# Mutations in a minibinder designed against tellurite resistance protein TerB

Target, TerB from Bacteroidota (possibly a single domain): MNKERLYDAFGELIYTLAMADGLIQAEELQALDRILKGHPWASQIKWSFDYEANKALDLQDVYKKALNTFAEHGQDKEYTYLIDILQEVAKASDRIDTQEQKMIERFQQDLRENFITEMERRKLV

Starting binder: MEELRKELKELKDEAFSLLNQAEEAIARISTSENPKEVFVEALILLFKAAIVQYAYRKVADEIEELEN

Computed backbone of the complex, before any changes:
Amino acid sequence: MNKERLYDAFGELIYTLAMADGLIQAEELQALDRILKGHPWASQIKWSFDYEANKALDLQDVYKKALNTFAEHGQDKEYTYLIDILQEVAKASDRIDTQEQKMIERFQQDLRENFITEMERRKLV
Amino acid sequence: MEELRKELKELKDEAFSLLNQAEEAIARISTSENPKEVFVEALILLFKAAIVQYAYRKVADEIEELEN
């Protein structure tokens, strides 16, 4: 996994957060621009975010794509920067659509159920 | 081999711990003063869980290769 794909995934995940109430707030865009200022990969993150915003893709698909990238990449110290971005964007807006809450709840359930199924299939632990 | 199986168990335990924490955070979204911040808490826990689950799969694959 190269760094370009990693920072693409940052943009994807930030996009899913910004769209969590069904629209991207101007304050969220301003917060994103402020925190991205000066980071070596800021343009890659912003391009990825803007790409998703223009594609109008299913949020579930964008969300799943980003998380799969993180899973395959593994641990990285850059995740602290991603966490900072997510927290700053979240401070700019305080609403979550009921559909978005159900989406993350279902994703949590799927991660658990698929993992249990895999563990039972392998019978290693 | 014993070390790999110990690591596998630790990864399993960590994955479920992260998933349980995410479930608790998700349950708090609708009652929070700051729902989007709680959503981010859950999101962070879920991407950490996905990373741990992938690590579990890699260790499991290694064990299965050695047992052939």

All structures and mutational effects described here were computed, and none was measured experimentally.

## 1. Positions 9, 36, 47 and 64

The first mutant combined K to I at position 9, K to M at 36, F to L at 47 and E to K at 64. Its predicted affinity matched that of the starting binder, which remained the reference. In binder helix 2, M36 and K64 gave up salt bridges to target E28 and R122, and L47 kept target L67 and F70 but no longer reached Y79, L82 or I83. The contacts did not explain why these losses were tolerated.

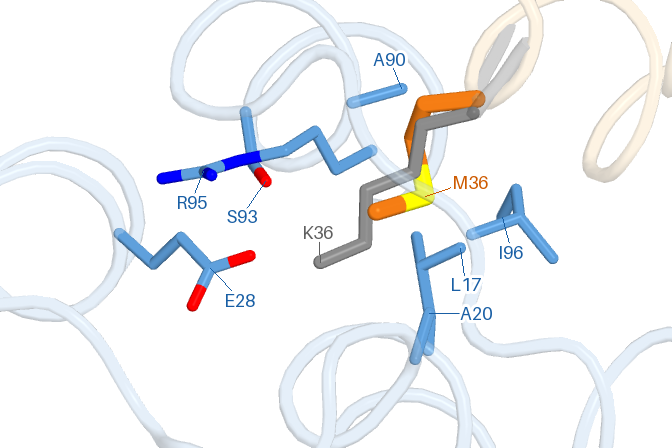
K to M at position 36 near target L17, E28 and I96, with the old side chain gray, the new one orange and target residues blue. Only one of the repeated predictions is pictured each time, with dashes for its possible hydrogen bonds; the text counts only contacts that most of the models share.

## 2. Positions 12, 29, 60 and 63

With K to V at position 12, I to T at 29, A to Q at 60 and I to P at 63, the binder was predicted to bind worse. T29 and Q60 kept their partners, but P63 lost target L124, and binder E64 lost its salt bridge to target R122. Proline may have disturbed the end of helix 2.

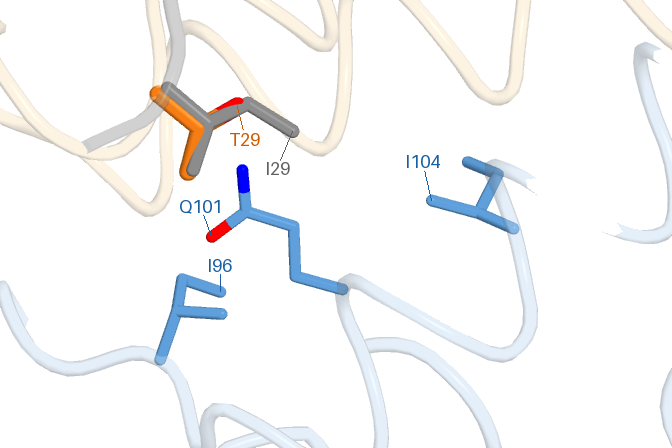
I to T at position 29, with target I96, Q101 and I104.

## 3. Position 46

L to Q at position 46 raised predicted affinity, and this mutant became the reference. The leucine in helix 2 had only packed against target I104, Q108 and L111. Glutamine kept much of that packing and added hydrogen bonds to target Y63, Q108 and the I104 backbone. Its amide probably satisfied polar groups within an otherwise hydrophobic patch.

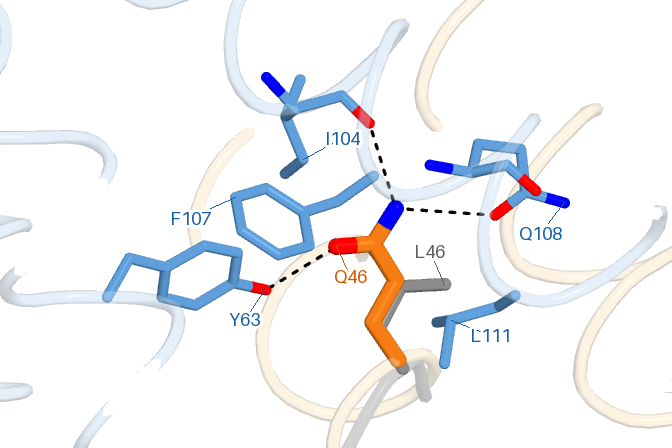
L to Q at position 46, with target Y63, I104 and Q108.

## 4. Position 12

K to R at position 12 left predicted affinity essentially unchanged and was not retained. Both long, basic side chains lay against target M119 from helix 1, and the guanidinium group found no new partner.

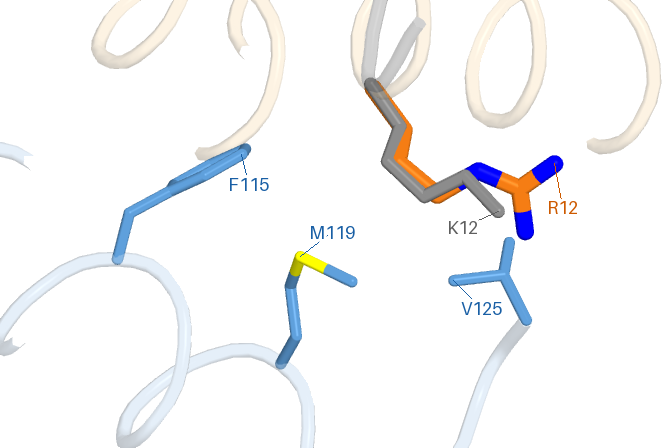
K to R at position 12, with target F115, M119 and V125.

## 5. Positions 8, 35, 37 and 46

Predicted affinity was lower after L to E at position 8, P to I at 35, E to I at 37 and Q to L at 46. Restoring leucine removed the hydrogen bonds of binder Q46, reversing the gain of mutant 3 at that site. Charged E8 in helix 1 also lost the nonpolar contacts with target L124 and V125. New contacts from the isoleucines to target D94 and K91 evidently did not compensate.

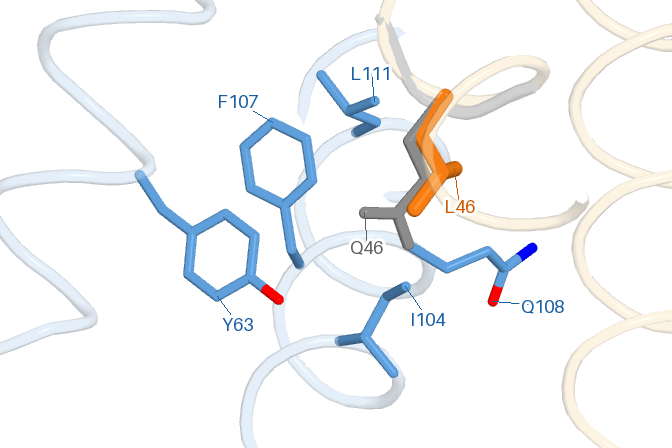
Q to L at position 46, with target Y63, F107 and Q108.

## 6. Positions 19, 26, 39 and 57

A mutant carrying L to G at position 19, I to N at 26, F to M at 39 and R to K at 57 was predicted to bind far worse. In helix 1, G19 lost the packing against target L111 and R112, and N26 that against I104 and Q108. M39 and K57 kept most of their contacts. Loss of hydrophobic bulk, together with glycine's poor helix propensity, was a plausible cause.

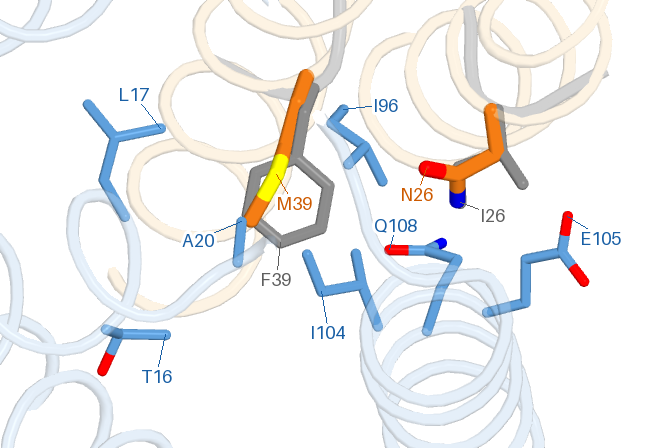
F to M at position 39 and I to N at 26, with target L17, I96, I104 and E105.

## 7. Positions 22, 47, 56 and 61

A to V at position 22, F to Q at 47, Y to F at 56 and D to A at 61 together lowered predicted affinity. Binder F47 had occupied a pocket of target L13, F70, Y79, L82 and I83, of which Q47 touched only F70. Unlike at position 46, the amide found no hydrogen-bond partner. A61 also lost the salt bridge to target R122, while V22 and F56 added some packing.

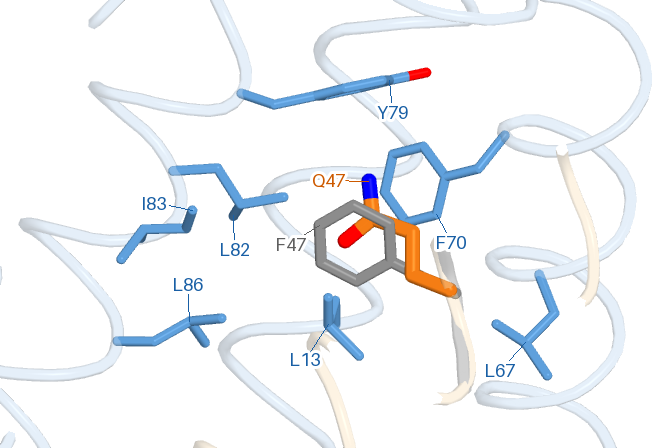
F to Q at position 47, with target F70, Y79, L82 and I83.

## 8. Positions 12, 21, 43 and 53

The combination of K to R at position 12, Q to K at 21, L to M at 43 and Q to I at 53 was predicted to bind better and became the reference. In helix 2, M43 exchanged target I104 for L17 while keeping L13 and Y63. I53 replaced a hydrogen bond to the target L111 backbone with packing on that residue, alongside F115. Because R12 alone had been neutral and K21 made no stable contact, the hydrophobic mutations were the likelier contributors.

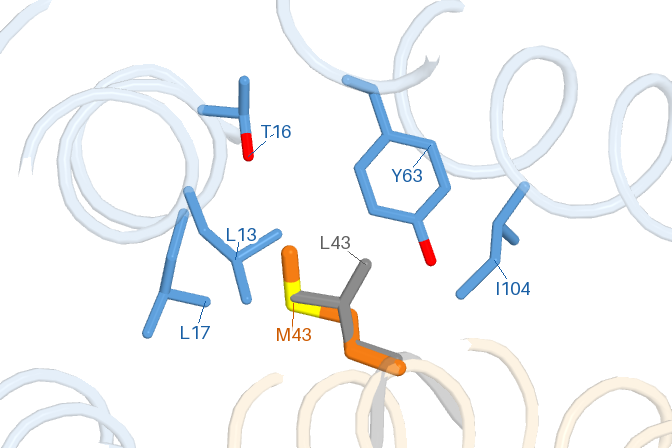
L to M at position 43, with target L13, L17 and Y63.

## 9. Positions 15, 20, 26 and 54

Predicted affinity fell with A to P at position 15, N to E at 20, I to E at 26 and Y to L at 54. E26 placed a negative charge beside target E105, and E20 lost the hydrogen bond to target R112. P15 and L54 kept their contacts, although proline may have strained helix 1.

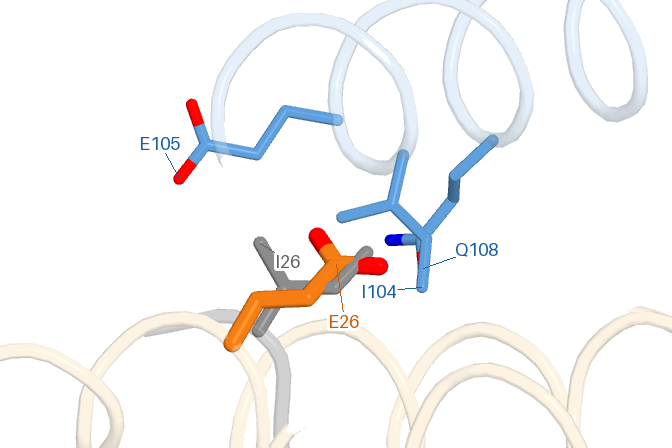
I to E at position 26, with target I104, E105 and Q108.

## 10. Positions 19, 42, 46 and 61

L to F at position 19, A to S at 42, Q to Y at 46 and D to P at 61 gave lower predicted affinity. Y46 made none of glutamine's hydrogen bonds, though S42 formed one to target Q108. F19 shifted from target L111 to F115, and P61 lost the salt bridge to target R122. The rings may have fitted poorly, but their effects could not be separated from that of proline.

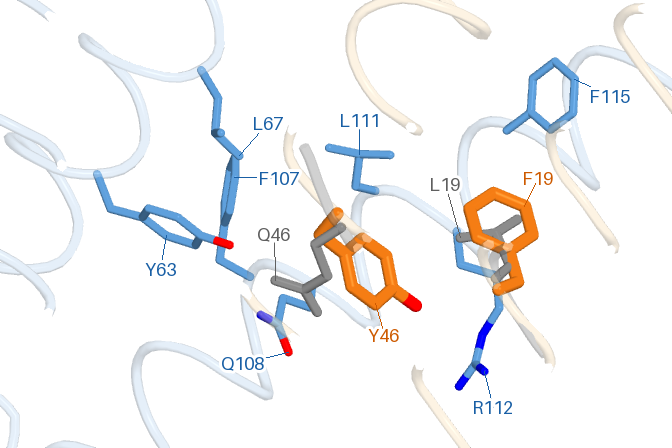
Q to Y at position 46 and L to F at 19, with target Y63, Q108, L111 and F115.

## 11. Positions 9, 12, 16 and 48

After K to I at position 9, R to M at 12, F to L at 16 and K to Q at 48, predicted affinity was about the same, and the reference stood. Along helix 1, I9 gained target V125, M12 kept M119 and V125, and L16 lost I116. Position 48 contributed little contact in either form. This stretch seemed to accept varied nonpolar side chains.

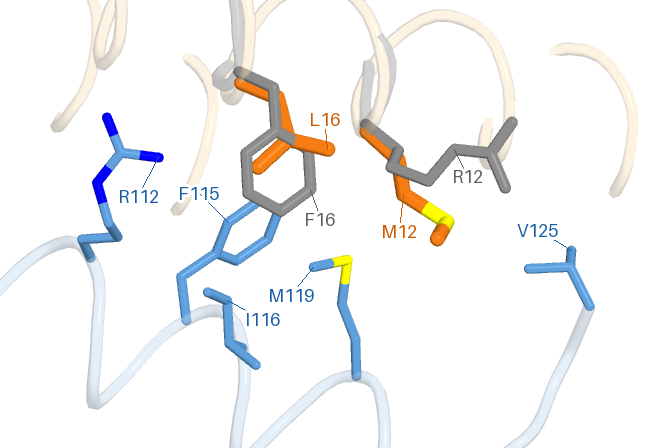
F to L at position 16 and R to M at 12, with target F115, I116, M119 and V125.

## 12. Positions 12, 43, 46 and 53

The binder was predicted to bind far worse with R to K at position 12, M to L at 43, Q to N at 46 and I to Q at 53. This undid most of mutant 8 and shortened the amide side chain at 46. N46 still hydrogen-bonded to target Y63, but not to Q108 or the I104 backbone, suggesting that glutamine's reach mattered as well as its polarity.

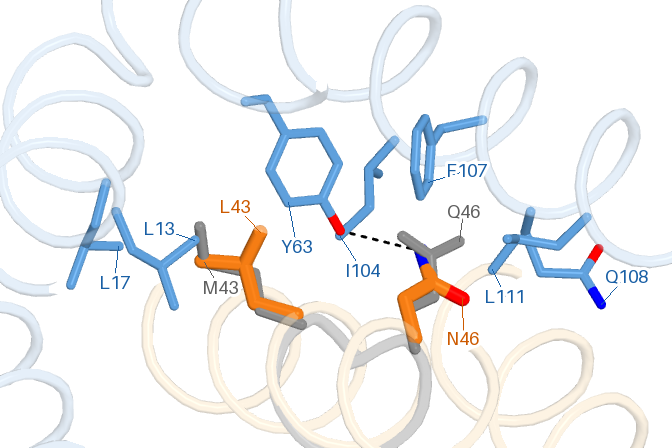
Q to N at position 46 and M to L at 43, with target L17, Y63, I104 and Q108.

## 13. Position 67

E to F at position 67 had no appreciable effect on predicted affinity and was not kept. At the tip of helix 2, glutamate had only grazed target L124, and the ring found no stable contact.

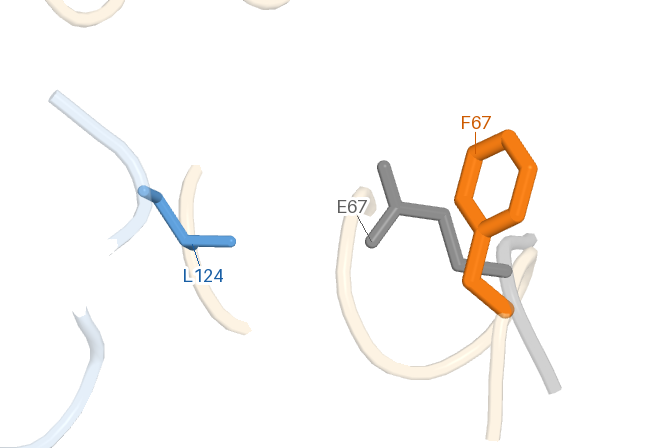
E to F at position 67, with target L124.

## 14. Positions 19, 30, 47 and 50

Predicted affinity was higher with L to I at position 19, S to D at 30, F to M at 47 and A to L at 50, making this the new reference. Where alanine had scarcely reached the target from helix 2, L50 packed against L67, N68, A71 and L111. I19 added target F115, M47 kept only L67, F70 and Y79, and D30 made no stable contact. Filling the space at 50 may have driven the gain, but was not tested alone.

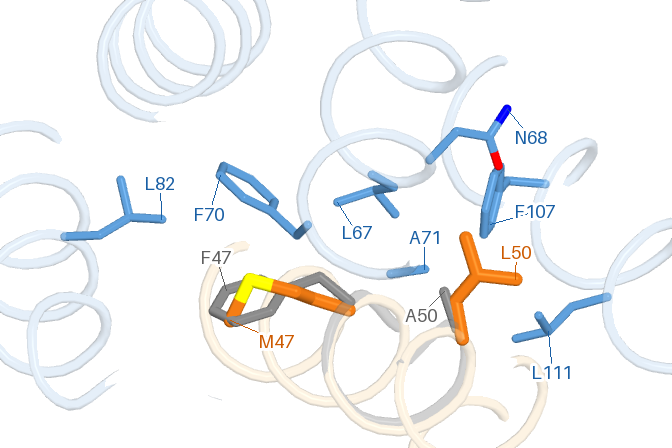
F to M at position 47 and A to L at 50, with target L67, F70, A71 and L111.

## 15. Position 54

Y to H at position 54 was neutral for predicted affinity, so tyrosine stayed. The smaller ring in helix 2 still rested on target A71 and E72 but lost the hydrogen bond to N68, which apparently contributed little.

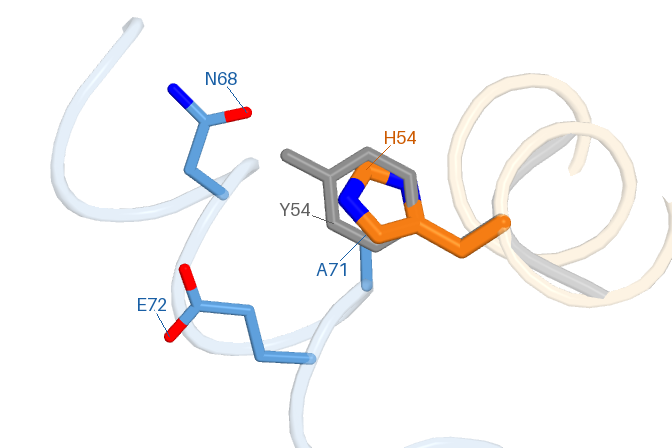
Y to H at position 54, with target N68, A71 and E72.

## 16. Position 36

K to R at position 36 was predicted to bind about as well as the reference and was not adopted. Arginine preserved the salt bridge to target E28 and added hydrogen bonds to the target backbone at V89, A90 and S93. As in mutant 1, polar contacts here did not track the outcome.

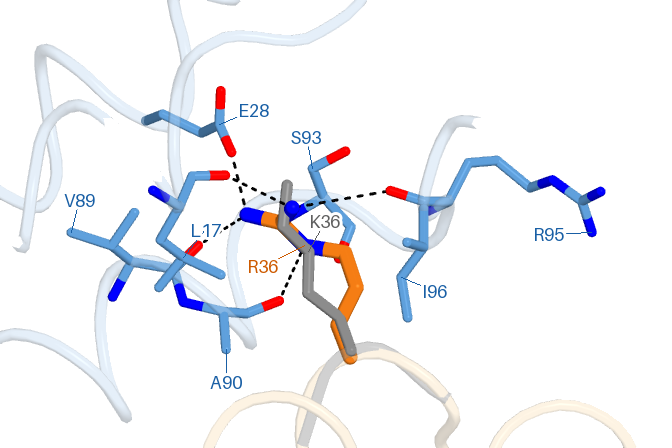
K to R at position 36, with target E28, V89, A90 and S93.

## Final design and target preferences

The best design was mutant 14, which also carried the mutations of mutants 3 and 8 and was predicted to bind far better than the starting binder.

Final binder: MEELRKELKELRDEAFSLINKAEEAIARIDTSENPKEVFVEAMILQMKALIVIYAYRKVADEIEELEN

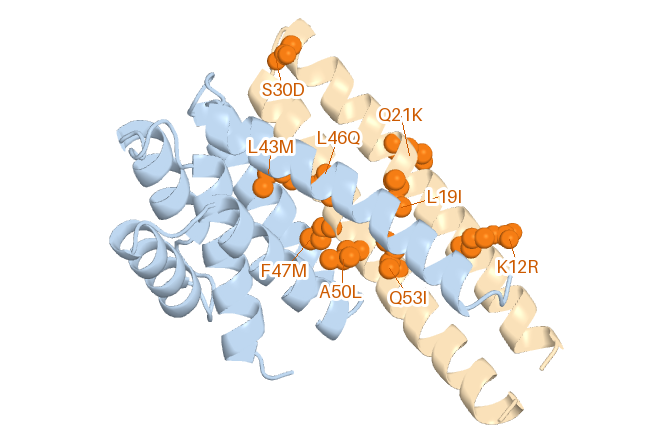
The final complex, with the target pale blue, the binder pale orange and side chains that differ from the start as orange spheres.

The predictions favored a largely hydrophobic binder face with one well-placed polar residue. Q46, reaching target Y63, Q108 and the I104 backbone, was the only gain shown in isolation. Around it, the favored combinations placed M43 against target L13 and L17, nonpolar residue 47 against F70, L50 against L67 and A71, and I19 and I53 against L111 and F115. Binder I26 on target I104, L8 on L124 and V125, and acidic D61 near R122 completed the favored arrangement. Positions 12, 36, 54 and 67 tolerated substitution.

On the evidence of combined mutants, the predictions disfavored prolines within the helices, glycine or an aromatic ring at 19, polar residues at 8, 26 and 47, and replacement of Q46 by a shorter, bulkier or purely nonpolar side chain.